# Shaping a helical minibinder against a DUF433 protein

The target is a DUF433 domain-containing protein from Cyanobacteriota: MTLKDLERELLALNSHEKAQIIQFLVRSLSNVWQGIEKTSGVCGGDARIANTRIPVWSLVNYRRLGASDLQILQDFPQLNAEDLVNVWAYADNHPEEIDAAIKRNEDNDENEENVSETGFLN

The starting design is a minibinder of 93 residues: MSPKERRRKLRKLTRGARKNIREFRESVRNGAPEGTIADYGFRVYTWLFMIMHVKGHSQRAHQRHANRAARLVAQGTEAAADQLDEVLEAIAA

The target site has a helical face, with Y62, L65, Q71 and D75, bordered by loops carrying C43, R53, I54 and F76. To one side, R104 and N105 lead into an acidic stretch that includes E106, D107 and D109. The binder lays its helix 2 across the site, with helices 1 and 3 on the flanks.

All structures here are computed rather than measured, as is every verdict on whether a replacement strengthens, weakens or maintains binding. Each variant is made from, and compared with, the parent sequence, meaning the best design up to that point.

## The acidic stretch and the helical face

What does L13Y+R15V do to helix 1? It is predicted to impair binding. In the parent sequence, L13 rests against the target's L65, while R15 lies against its D107 and forms a salt bridge with its E110. The variant cannot be placed reliably on the target, so its contacts are unknown. Extra bulk at 13 or the missing charge at 15 could be responsible.

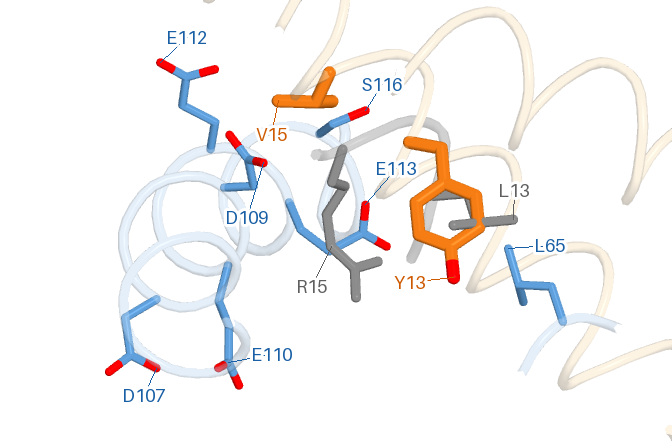
L13Y+R15V, with old side chains in gray, new ones in orange and target residues, including L65, D107 and E110, in blue. These views use one predicted model apiece and draw its polar contacts as dashes; the text goes by what most predictions agree on, which may be fewer bonds.

How does the charge reversal K19E fare? Predicted affinity is much lower. The binder's K19 donates a hydrogen bond to the backbone of the target's R104, which a glutamate side chain cannot normally do. No dependable binding geometry emerges for the variant, but repulsion from the nearby acidic stretch is a plausible cause.

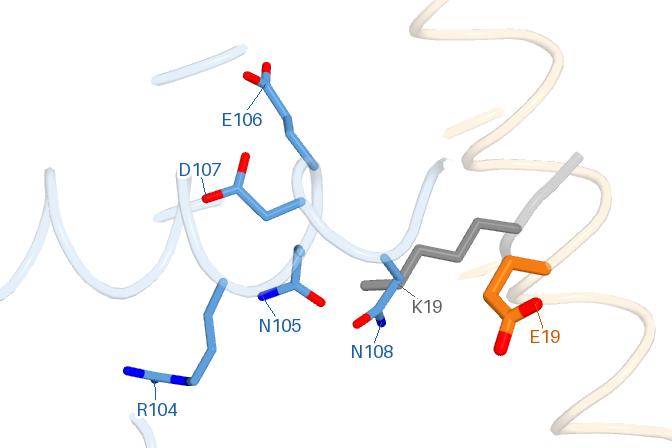
K19E beside the target's R104, N105, E106 and D107.

What happens with G35Y+F49Y on helix 2? This variant is a poorer predicted binder. G35 makes a backbone hydrogen bond to the target's R53, and F49 nestles among the target's Y62, D75 and F76. The replacements add a ring at one position and a hydroxyl at the other. Either might crowd the interface, though the modelled complex is too uncertain to tell.

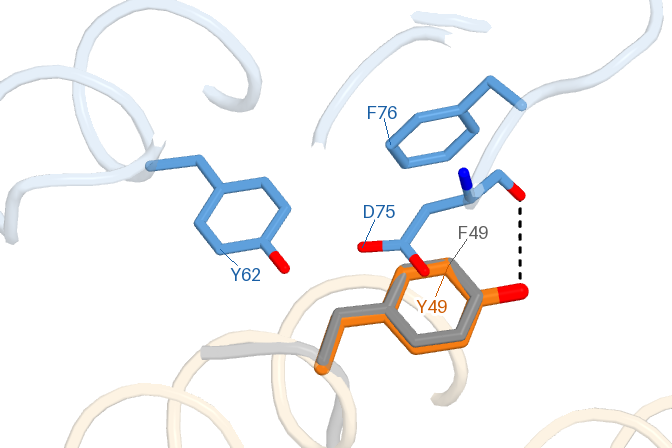
F49Y with the target's Y62, D75 and F76.

Does K19H+V54A make a difference? Predicted affinity is about the same, and the parent sequence stays. H19 gives up lysine's hydrogen bond to the target's R104 and leans on its D109. A54 no longer reaches the target's L65, which also loses the binder's L13 but gains its K9. These peripheral contacts seem able to rearrange at little net cost.

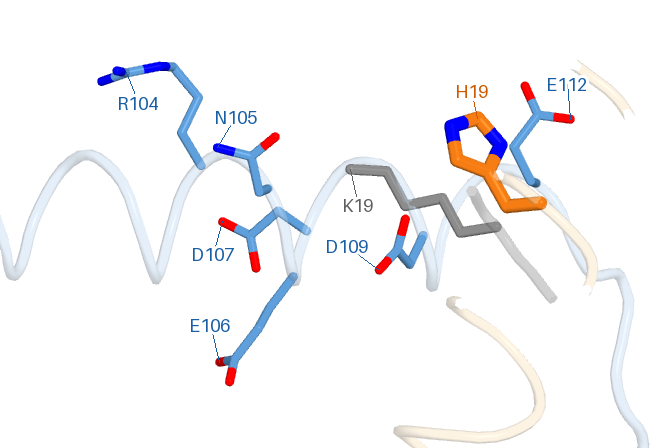
K19H near target residues R104, D107 and D109.

What about R15K, which exchanges one positive residue for another? Predicted binding is essentially unchanged, so arginine stays. Where R15 engages the target's D107 and E110, lysine only grazes E110, and the binder's K19 also loses its bond to the target's R104. Those particular contacts appear dispensable, at least while position 15 remains positive.

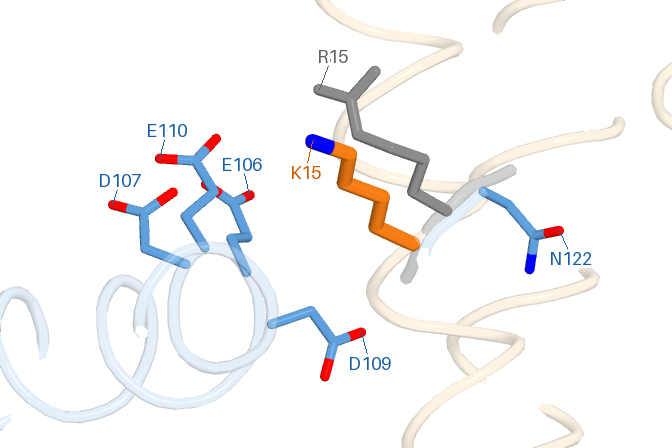
R15K facing the target's D107, D109 and E110.

## Around the target's R53 and F76, and out to the flanks

How does the middle of helix 2 respond to F42M? The variant is a far better predicted binder and becomes the parent sequence. F42 lies against the target's R53, whereas M42 settles against its hydrophobic I54 and F76. The binder's Y45 now also meets F76 and hydrogen-bonds to the backbone of the target's D75, while the binder's K9 reaches the target's L65.

Some contacts made by the binder's K19, T46 and W47 disappear in exchange. A reasonable inference is that flexible methionine fits a nonpolar patch that the rigid ring misses, letting the helix seat more favorably.

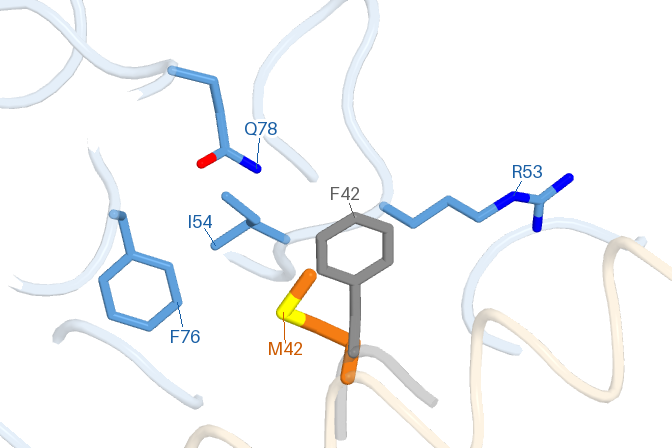
F42M among the target's R53, I54, F76 and Q78.

What follows from adding charges with G35E+F49R? Predicted affinity falls sharply. E35 keeps the backbone bond to the target's R53 and adds contact with it. R49 forms a salt bridge with the target's D75 but leaves its Y62 and F76. The binder shifts, losing helix 3's hydrogen bonds to the target's Q71 and Q74. A salt bridge may be poor compensation for nonpolar packing here, although E35 could share the blame.

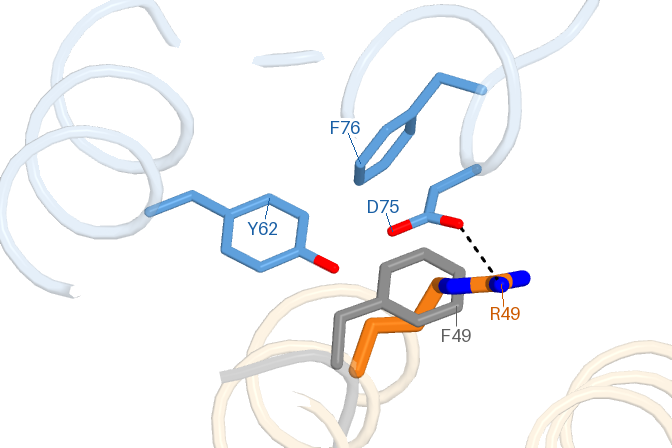
F49R alongside target residues Y62, D75 and F76.

Does K12R on helix 1 matter? It leaves predicted affinity roughly level and is not carried forward. K12 only brushes the target's E106 and D109, and arginine finds no lasting partner, so little is lost or gained.

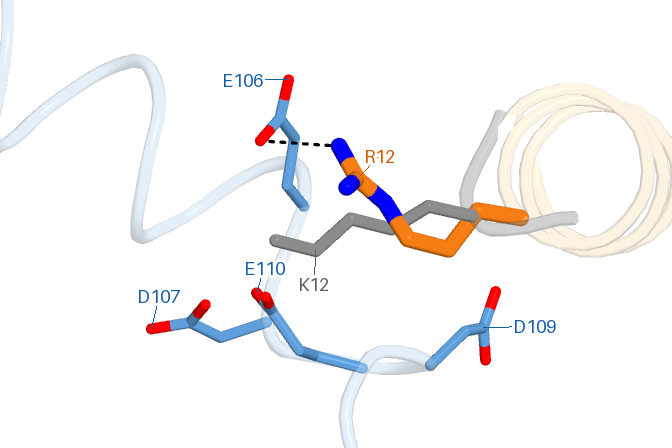
K12R near the target's E106, D107, D109 and E110.

What is the effect of D39Y? It is predicted to impair binding severely. The binder's D39 sits against the target's C43 and R53, with a hydrogen bond to the backbone of the former and a salt bridge to the latter. The tyrosine variant has no trustworthy docked structure. A short, negative side chain probably suits this spot in a way that a large, neutral ring cannot.

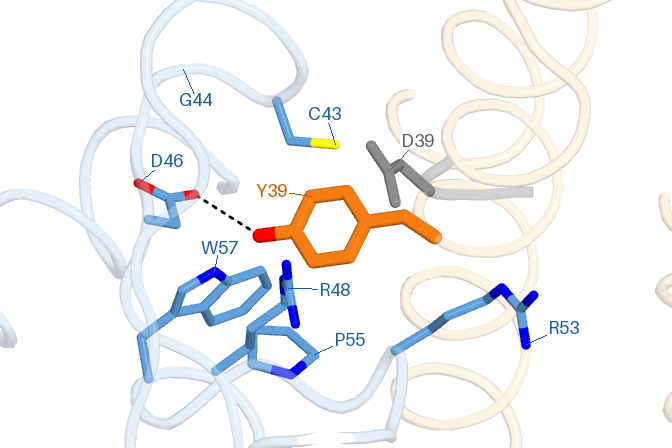
D39Y with the target's C43, G44, R53 and P55.

Where does E26P+H62F leave the design? It is a much poorer predicted binder, with no clear placement on the target. On helix 3, H62 hydrogen-bonds to the target's Q71 and D75, and phenylalanine lacks the nitrogens to do so. E26 has no stable target partner, but proline could disrupt helix 1, so either replacement might do the damage.

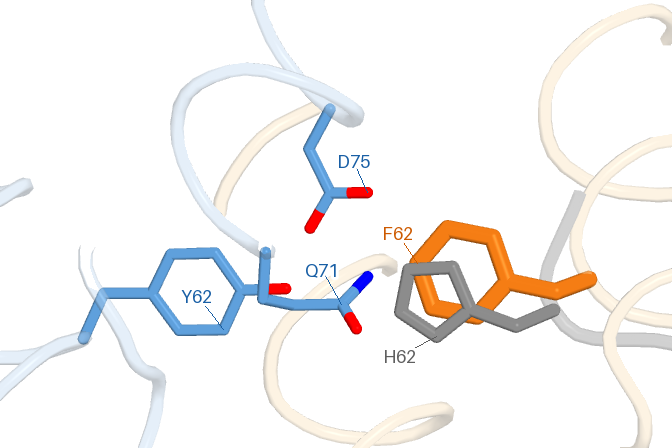
H62F beside the target's Y62, Q71 and D75.

How about A38V on helix 2? Predicted affinity is lower. Alanine hardly reaches the target's R53, while valine presses against it. That added contact does not by itself explain the result, although a β-branched residue is generally less comfortable in a helix than alanine.

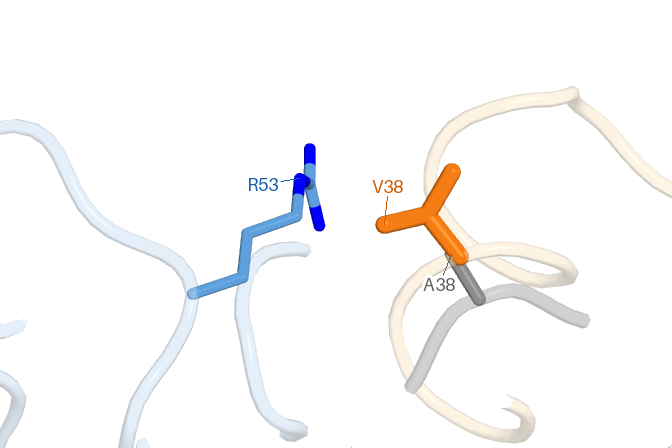
A38V next to the target's R53.

What does H62M do on its own? Binding is predicted to be far weaker. Methionine merely skims the target's Y62, Q71 and D75, without histidine's hydrogen bonds to the last two. Along helix 2, M42, W47 and H53 lose their respective contacts with the target's F76, W57 and A67. This suggests that the polar bonds of H62 help position the wider interface.

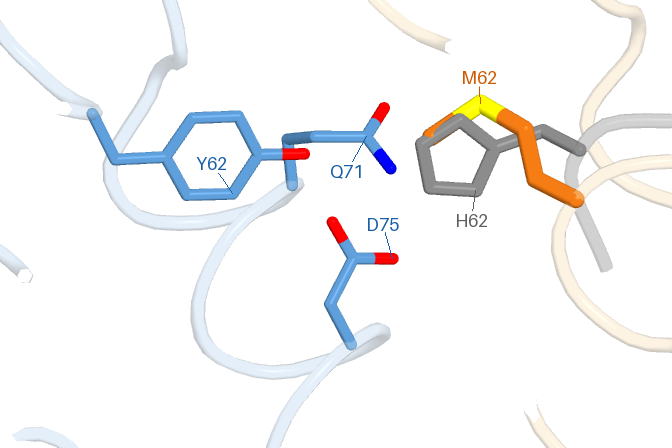
H62M with target residues Y62, Q71 and D75.

## The target's N105 region and the turn after L65

How does K19R compare with the parent sequence? It is predicted to improve binding, and it joins F42M in the new parent sequence. K19 by now makes only glancing contact with the target's R104 and E112. Arginine hydrogen-bonds to the target's N105, lies along its N108, D109 and E112, and forms a salt bridge with D109. The binder's R15 also gains a bond to the D109 backbone, though its K9 and Q59 lose contacts. Arginine's longer reach and broad charged tip probably suit this polar, acidic surface.

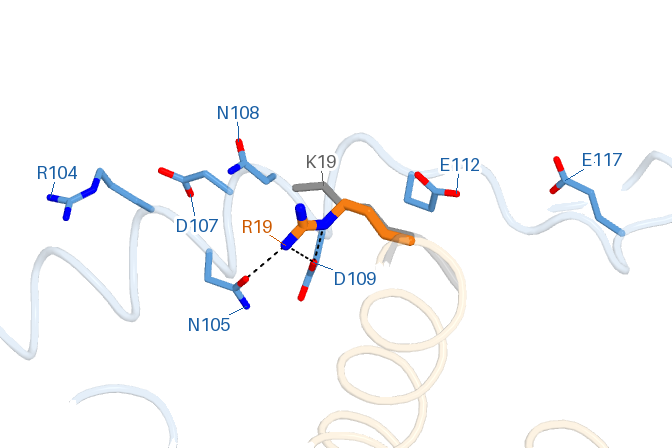
K19R among the target's N105, N108, D109 and E112.

What comes of A38W+H53N? Predicted affinity drops steeply. The binder's H53 fits against the target's Y62, G66 and A67 and hydrogen-bonds to the backbone of L65 and A67. The shorter asparagine retains only Y62. Meanwhile W38 leans on the target's R53, and the binder's R15 and R19 lose hydrogen bonds. Releasing the turn after L65 is a likely cost, but it cannot be separated from the added bulk at 38.

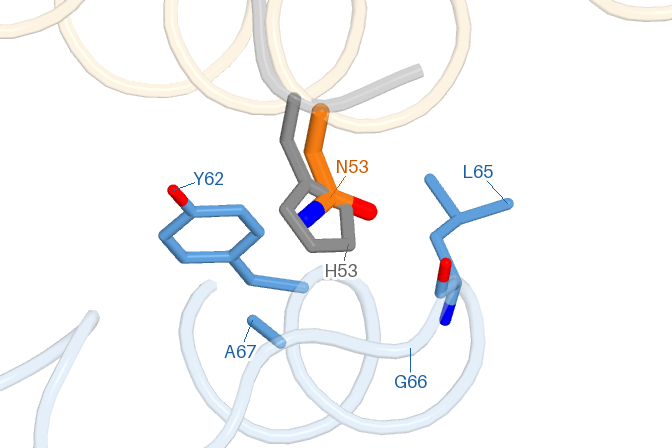
H53N beside the target's Y62, L65, G66 and A67.

How does helix 1 take L13V+G16H? The result is a poorer predicted binder. Valine scarcely reaches the target's L65, where leucine sits snugly. H16 meets the target's E106 and hydrogen-bonds to its D109, which glycine only approaches. The binder's K12 gains a salt bridge to E106, but its R15 loses hold of D109. Histidine may be competing with a neighbor, or the looser packing at 13 may dominate.

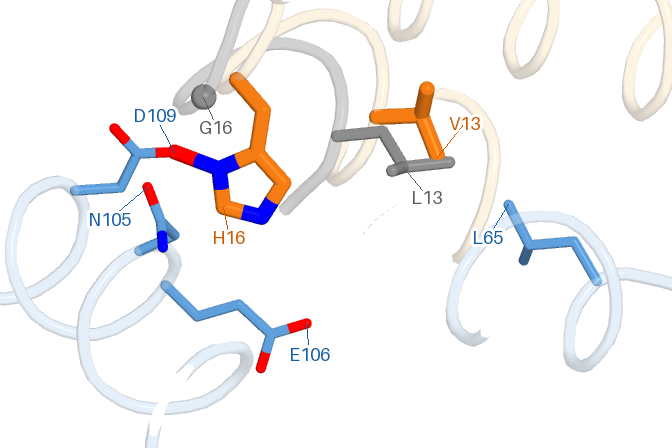
L13V+G16H with the target's L65, N105, E106 and D109.

What happens to helix 2 with D39P+H53N? The pair is predicted to impair binding greatly, and no reliable complex emerges. Proline removes the carboxylate that engages the target's C43 and R53 and may distort the helix. Asparagine again replaces the histidine that grips the target's turn after L65. Their separate shares are unknown.

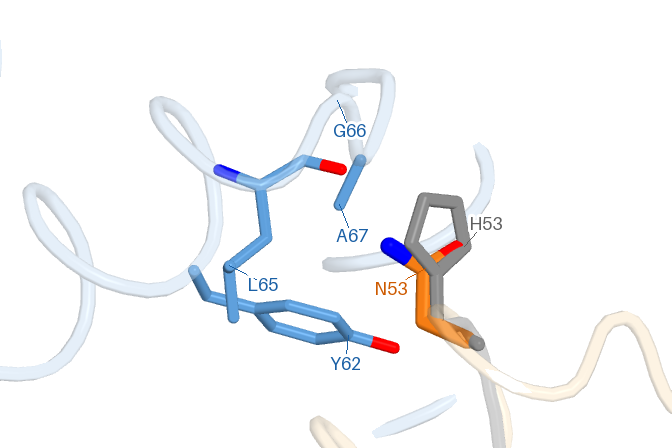
H53N, with the variant laid onto the earlier design's pose, near the target's Y62, L65, G66 and A67.

What does the neutral replacement R19Q do? Predicted affinity is lower, so R19 stays. Glutamine just brushes the target's N108, giving up arginine's hydrogen bond to N105 and salt bridge to D109. New hydrogen bonds from the binder's R43 and Q59 apparently fail to compensate. Both charge and reach seem to contribute to arginine's advantage.

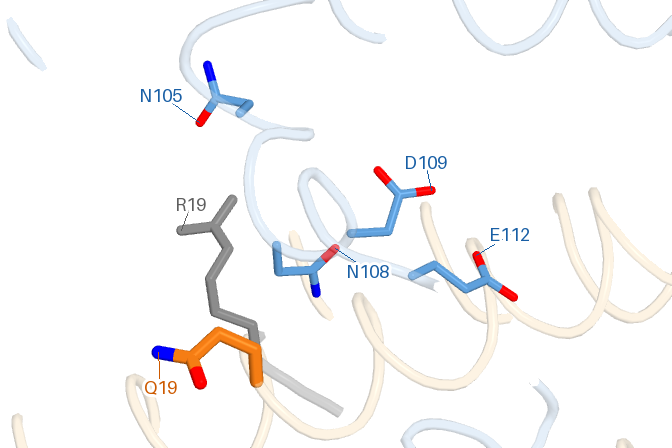
R19Q facing target residues N105, N108, D109 and E112.

## The target's aromatic residues

How much does W47L change things? Predicted binding holds about steady, and the parent sequence keeps tryptophan. W47 rests on the target's W57 and N105, while leucine has no persistent partner. The binder's R15 and R19 also lose contacts with the target's D109, and R19 its bond to N105. The contacts do not explain why these losses cost so little.

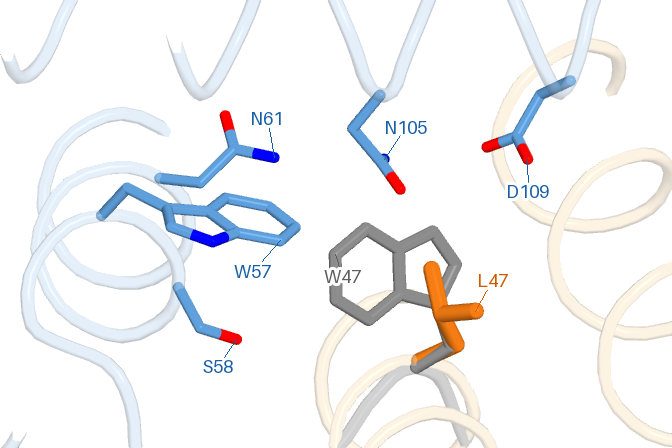
W47L near the target's W57, S58, N61 and N105.

What is the result of G16S+F49L? Predicted affinity is higher, and both replacements are kept. L49 contacts the same target residues as phenylalanine, Y62, D75 and F76, so an aromatic ring is not needed to reach them. S16 adds a hydrogen bond to the backbone of the target's D107, where glycine only grazes D109.

Nearby, the binder's K12 gains a salt bridge with the target's E106, R19 moves its hydrogen bond to the backbone of the target's N105, and R15 lets go of the target's D109. The gain could come from serine's new bond, leucine's fit or both.

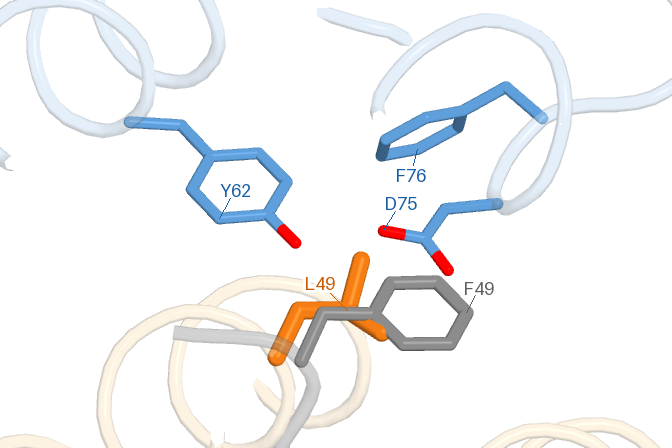
F49L among the target's Y62, D75 and F76.

## The whole interface

The best design of the series carries G16S+K19R+F42M+F49L and is a far better predicted binder than the starting design. Its sequence is: MSPKERRRKLRKLTRSARRNIREFRESVRNGAPEGTIADYGMRVYTWLLMIMHVKGHSQRAHQRHANRAARLVAQGTEAAADQLDEVLEAIAA

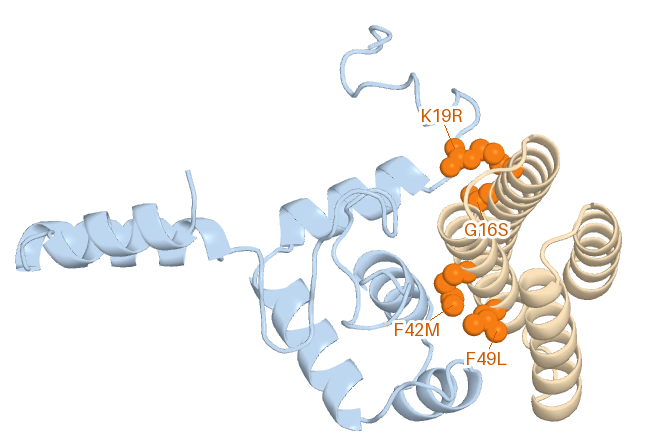
The whole final complex, with the target in pale blue, the binder in pale orange and side chains that differ from the start as orange spheres.

At the center, the predictions favor nonpolar side chains on binder helix 2. Methionine at 42, against the target's I54 and F76, gives the clearest gain from a single replacement. Leucine or phenylalanine suits position 49, between the target's Y62 and F76. The binder's Y45 and M50 extend this surface, though neither is varied here.

Around that center, the predictions favor specific polar partners: aspartate at 39 for the target's C43 and R53, and histidine at 62 for its Q71 and D75. Histidine at 53 appears to suit the target's turn after L65, although that evidence comes only from paired replacements. On helix 1, arginine is preferred at 19, near the target's acidic stretch, and a small serine fits at 16. There is more latitude at binder positions 12 and 15, which accept lysine or arginine, and at 47, which tolerates leucine.

The predictions argue against a negative charge at binder position 19, giving up the aspartate at 39, a nonpolar side chain at 62 and added bulk at 38. Paired variants also counsel caution about proline within the helices, replacing L13 or G35, and putting a charge or hydroxyl at 49.